# Side-chain replacements in a minibinder against a GCN5 N-acetyltransferase

The target was a GCN5 N-acetyltransferase from Gammaproteobacteria. Its binding site combined a helical surface, a run of loop residues and a largely hydrophobic pocket lined mainly by strands.

Target sequence: MIYTHRLIMRPLTLADAPFMLQLLNDNSFIRNIGDRGVRSEAEAAAYLTAGPLASYQQYGFGLRAIELQQGGQLIGICGLIQRETLDAPDLGYALLPDYTGQGYALEAAKAAVQWAVALDLAQLYAVVSMENDASKRLLAKLGFRNQGVINWQQEEVLLYQLLLPTS

Starting 72-residue minibinder: SYSREELAEGLGYIEGPLRIIERLGDPAAYRELARLYDKTREAYDAGDLEAATRYYQEALRAFARVMDRFPW

All structures and outcomes were computed, with each variant judged by the score of its predicted interface rather than by experiment.

Initially, binder helix 1 lay against target Gly37 to Arg39, Glu43 and Ala46. Helix 3 met target Ala46, Tyr47, Thr49 and Ala50, then continued toward Arg83, Glu84, Trp152 and Gln153. The binder's terminal Trp72 sat among target Phe29, Leu63, Ile77, Ile81 and Gly92. Each variant was made from, and compared with, the best design at that point, termed the parent sequence.

## F63W

F63W, in helix 3, was inferior by the score. Phe63 had packed against target Ala46 and Ala50, whereas tryptophan kept only Ala50, and binder Leu60 lost target Thr49. The larger ring may have fitted this surface less well.

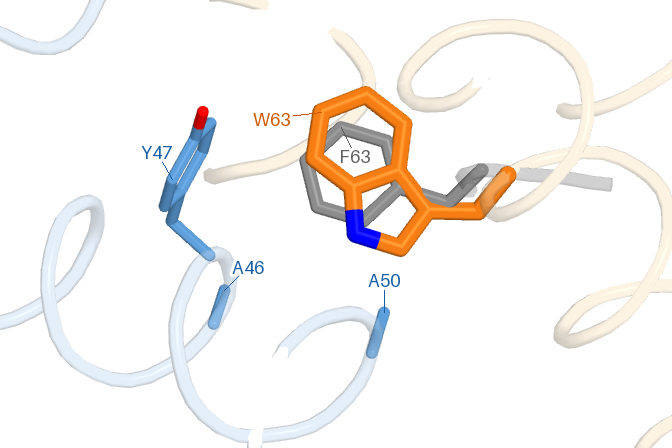
F63W beside target Ala46, Tyr47 and Ala50, with the old side chain gray, the new one orange and target residues blue. The close-ups each come from a single predicted structure, whose polar contacts are dashed; the discussion ignores those that don't recur across predictions.

## R19H and F70M

Together, R19H and F70M were predicted to weaken binding. In helix 1, Arg19 had formed a salt bridge with target Glu43, which the shorter histidine only grazed. In the terminal loop, Met70 kept phenylalanine's contacts with target Arg36 and Arg83 and added Gly34 and Asp35. The lost charge pair was a plausible cause, although neither replacement was tested alone.

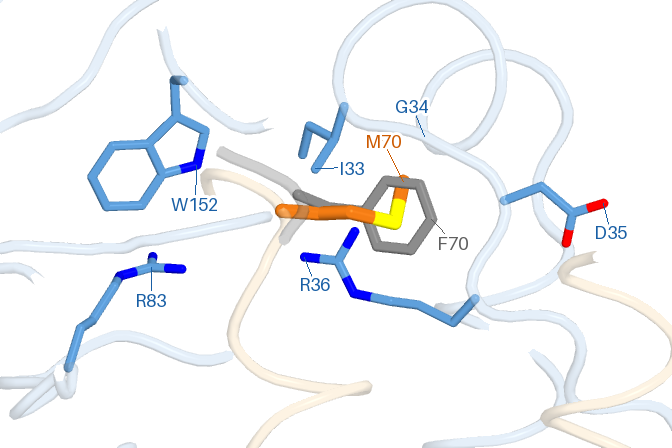
F70M with target Ile33 to Arg36, Arg83 and Trp152.

## F63Q and R69H

The variant carrying F63Q and R69H was far inferior by the score. It could not be placed reliably on the target, so the fate of Phe63's alanine contacts, and of Arg69's contacts with target Trp152 and Gln153, was unknown. Polar glutamine may have suited the alanine surface poorly, but the two effects were not separated.

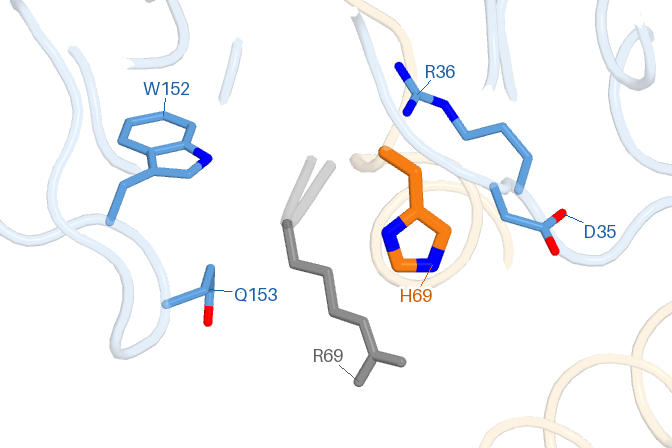
R69H laid onto the parent's pose, near target Asp35, Arg36, Trp152 and Gln153.

## F63D and F70Y

Combining F63D with F70Y was predicted to weaken binding greatly, and the modelled arrangement was too uncertain to yield contacts. Aspartate put a charge where a ring had covered target Ala46 and Ala50, while tyrosine added a hydroxyl to the ring beside target Arg36. The charge seemed the likelier liability, though either could have contributed.

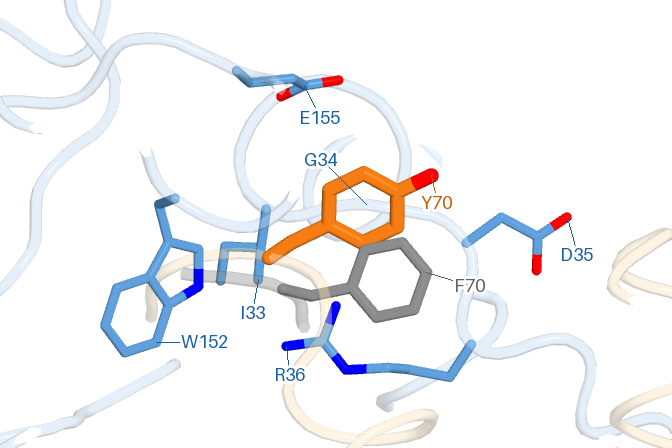
F70Y near target Ile33 to Arg36, Trp152 and Glu155.

## M67I

M67I, in helix 3, was superior by the score. Methionine had touched only target Tyr47, and isoleucine reached Ala50 as well, suggesting that its branched side chain covered more of this nonpolar patch. The variant became the parent sequence.

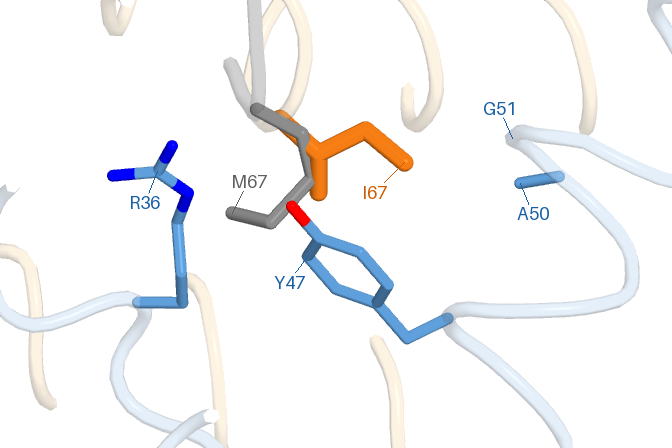
M67I with target Arg36, Tyr47, Ala50 and Gly51.

## F63W and R69T

Pairing F63W with R69T gave a variant inferior by the score. Trp63 retained both target alanines and donated a hydrogen bond to the Ala46 backbone. Thr69 preserved arginine's backbone hydrogen bond to target Trp152 and its packing on Gln153. Elsewhere, binder Phe70 and Trp72 gained contacts, but Arg65 lost its salt bridge to target Glu84. These mixed changes did not clearly explain the decline.

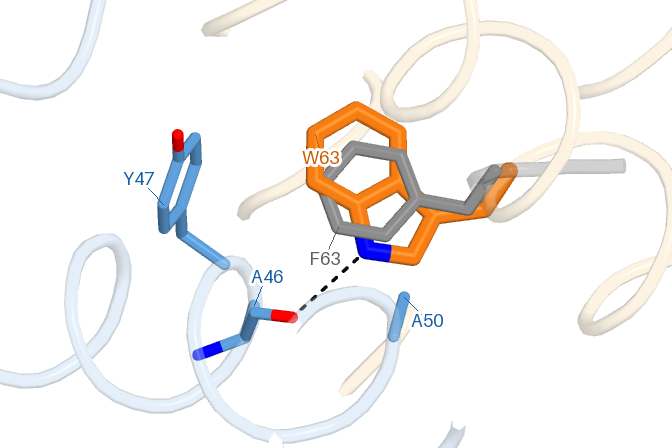
F63W with target Ala46, Tyr47 and Ala50.

## F63E

On its own, F63E was predicted to weaken binding substantially. Glutamate kept target Ala50 but lost Ala46, while binder Leu24 gained target Gly37. Holding a carboxylate against methyl groups probably cost hydration without supplying a compensating partner.

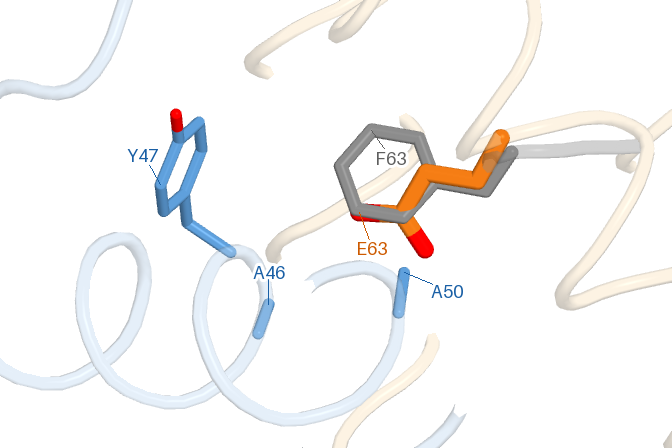
F63E facing target Ala46, Tyr47 and Ala50.

## P17F and I67M

P17F with I67M was far superior by the score and became the parent sequence. In helix 1, Pro17 had touched only target Ala46. Phenylalanine covered Ala50 too, and binder Tyr13 newly packed against target Ala45, Ala46 and Thr49. Met67 gave up isoleucine's Ala50 contact, and Phe63 lost Ala46.

Because I67M restored the original residue, this variant differed from the start only by P17F, which accounted for its large advantage over that design. A larger hydrophobic surface probably helped, as may the removal of a proline, which cannot donate a helical backbone hydrogen bond.

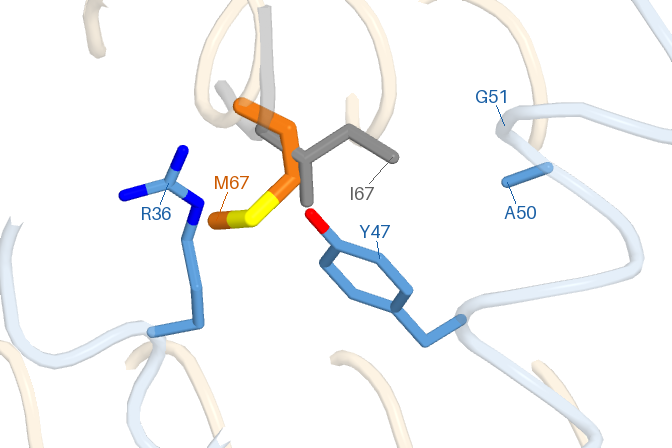
I67M with target Arg36, Tyr47, Ala50 and Gly51.

## Y13F

Y13F left the score essentially unchanged, and Tyr13 was retained. Both rings packed from helix 1 against target Ala45, Ala46 and Thr49, suggesting that the hydroxyl contributed little.

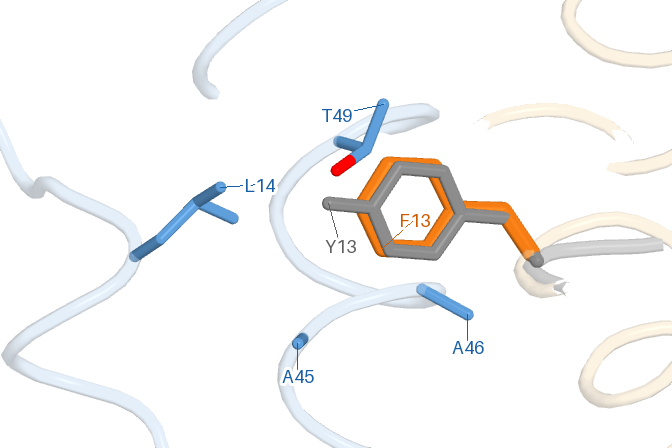
Y13F with target Leu14, Ala45, Ala46 and Thr49.

## R23D and F70W

A large weakening of binding was predicted for R23D with F70W. From helix 1, Arg23 had hydrogen-bonded to the target's Gly37 backbone, packed on Gly37 and Arg39, and formed a salt bridge with Glu43. Aspartate only brushed Gly37 and Arg39, whereas Trp70 kept phenylalanine's contacts with target Arg36 and Arg83. This pointed toward the loss of arginine, without excluding a cost from tryptophan.

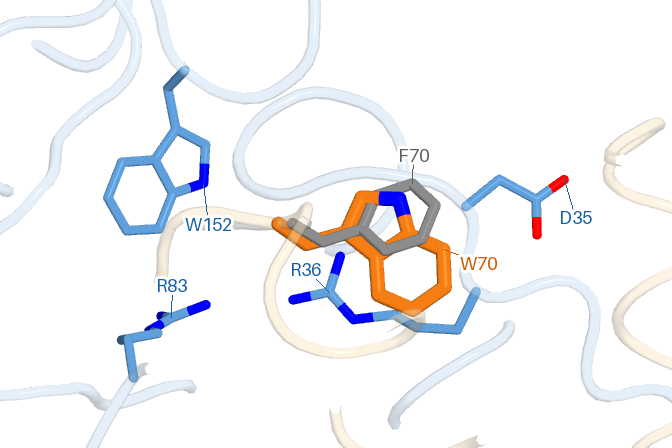
F70W with target Asp35, Arg36, Arg83 and Trp152.

## W72F

W72F was comparable to the parent sequence by the score and was not adopted. Phenylalanine kept all of tryptophan's pocket contacts and added target Tyr93, while binder Pro71 gained target Trp152. The pocket appeared to accept either aromatic ring.

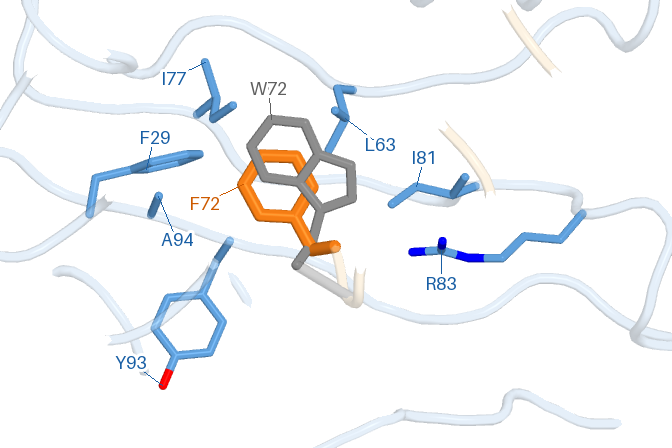
W72F among target Phe29, Leu63, Ile77, Ile81, Arg83, Tyr93 and Ala94.

## M67T

No appreciable change in binding was predicted for M67T, so methionine stayed. The shorter threonine nearly lost contact with target Tyr47, while binder Pro71 gained target Val157 and Trp72 gained Ile33 and Tyr93. Either these gains compensated, or position 67 mattered little with Phe17 present.

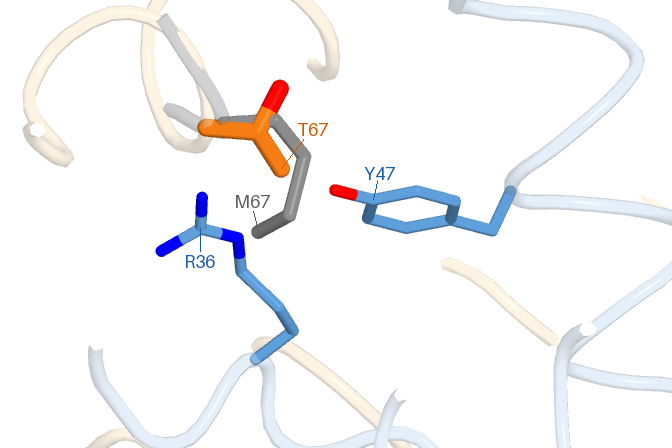
M67T beside target Arg36 and Tyr47.

## L24D

L24D, in binder helix 1, was predicted to weaken binding. Leucine had packed against target Arg36 and Gly37, but aspartate held no stable contact despite the nearby positive charge. Binder Trp72 gained a backbone hydrogen bond with target Val127. The loop seemed to favor nonpolar packing here over an acidic partner.

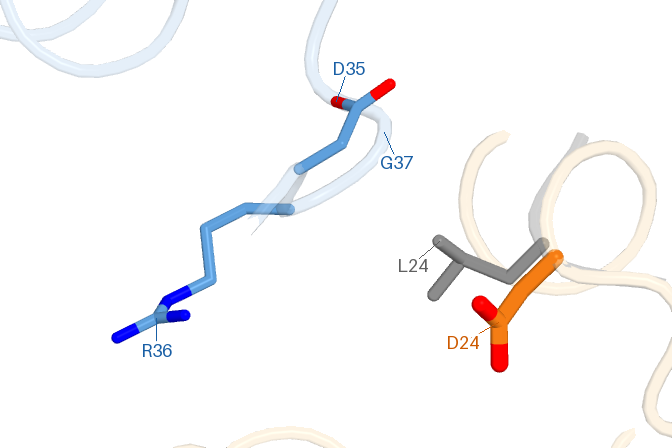
L24D near target Asp35, Arg36 and Gly37.

## R69K

By the score, R69K was level with the parent sequence, which was kept. Both long, basic side chains packed against target Gln153, so arginine's guanidinium group appeared dispensable.

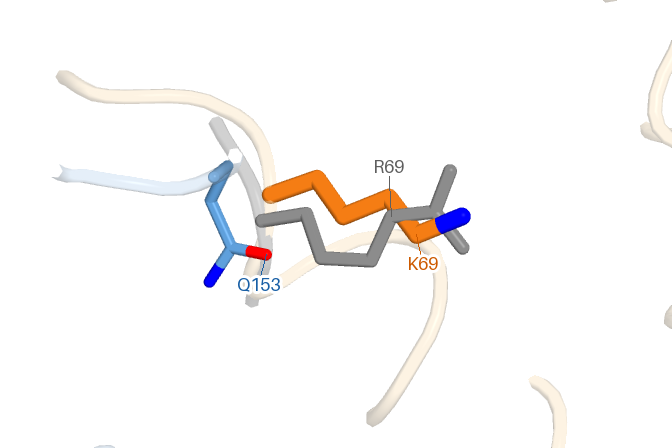
R69K beside target Gln153.

## F63W

In the Phe17 background, F63W was far inferior by the score. Both rings packed against target Tyr47 and Ala50, and the only contact lost was between binder Leu24 and target Arg36. Crowding by the larger ring was possible, but the contacts did not explain so large a decline.

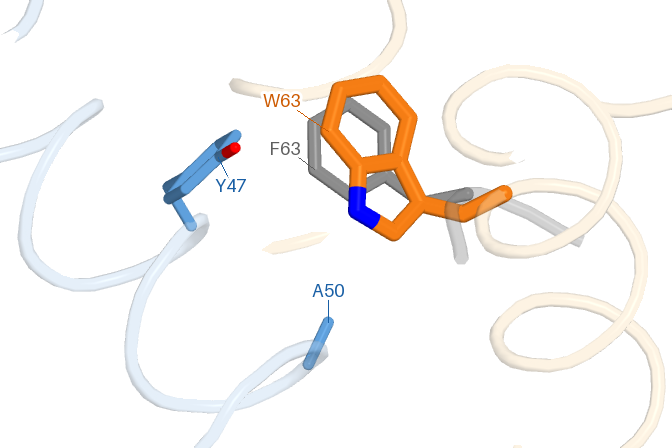
F63W against target Tyr47 and Ala50.

## L60I

L60I made little difference to predicted binding and was not carried forward. Both isomers packed from helix 3 against target Ala50, suggesting that branching mattered little there. Binder Trp72 also gained a contact with the target's Leu24.

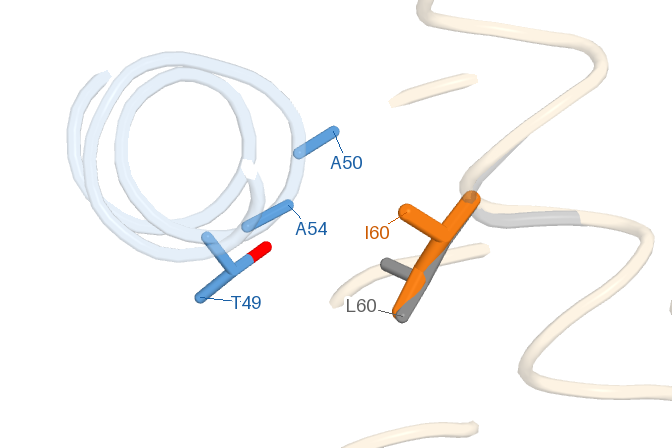
L60I with target Thr49, Ala50 and Ala54.

## F17M and R69H

F17M with R69H was neither superior nor inferior by the score, and the parent sequence stood. Methionine covered target Ala46 and Ala50 as phenylalanine had. Histidine kept arginine's packing on target Gln153 and added a hydrogen bond to it, while binder Pro71 and Trp72 gained minor contacts with target Val157 and Val127, respectively. Unless opposing effects cancelled, position 17 did not require a ring. The tolerance of His69 also cast suspicion on F63Q in the earlier pairing.

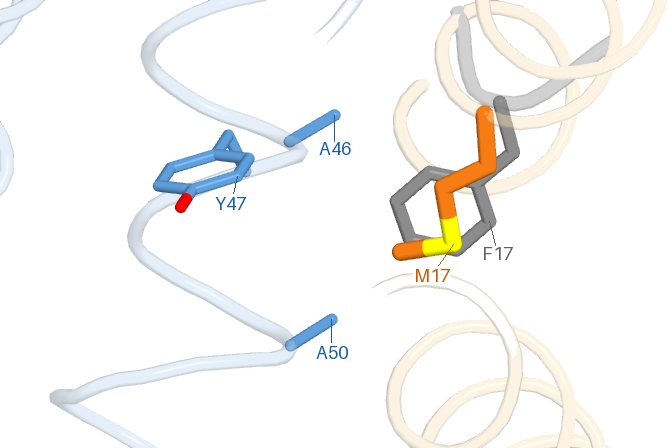
F17M with target Ala46, Tyr47 and Ala50.

## Final design and preferences of the target

The best design carried P17F as its only net replacement. It was far superior to the start by the score, and its interface was predicted with confidence.

Final sequence: SYSREELAEGLGYIEGFLRIIERLGDPAAYRELARLYDKTREAYDAGDLEAATRYYQEALRAFARVMDRFPW

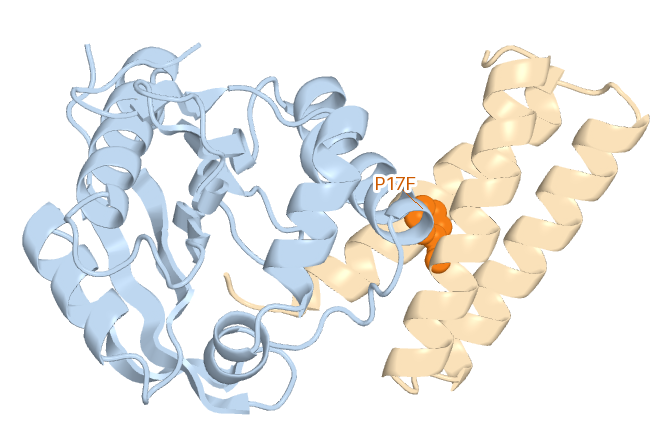
The final complex, with the target pale blue, the binder pale orange and the P17F side chain shown as orange spheres.

The predictions favored hydrophobic coverage of the target helix from Ala45 to Ala50. This came from an aromatic ring at binder position 13, phenylalanine or possibly methionine at 17, leucine or isoleucine at 60, and phenylalanine at 63. Position 63 appeared especially selective, since every variant with tryptophan, glutamine or an acid there was inferior.

Along the target's Arg36 to Glu43 segment, the models favored keeping binder Ile20 and Leu24 for packing and Arg19 and Arg23 for pairing with Glu43, although the arginines were replaced only in double variants. At the binder's terminus, tryptophan or phenylalanine at 72 filled the pocket, and the backbones of Asp68 and Phe70 bonded to target Arg83. Positions 67 and 69 were more permissive once Phe17 was present. The predictions argued against proline at 17, aspartate at 24 and probably at 23, and added bulk or polarity at 63.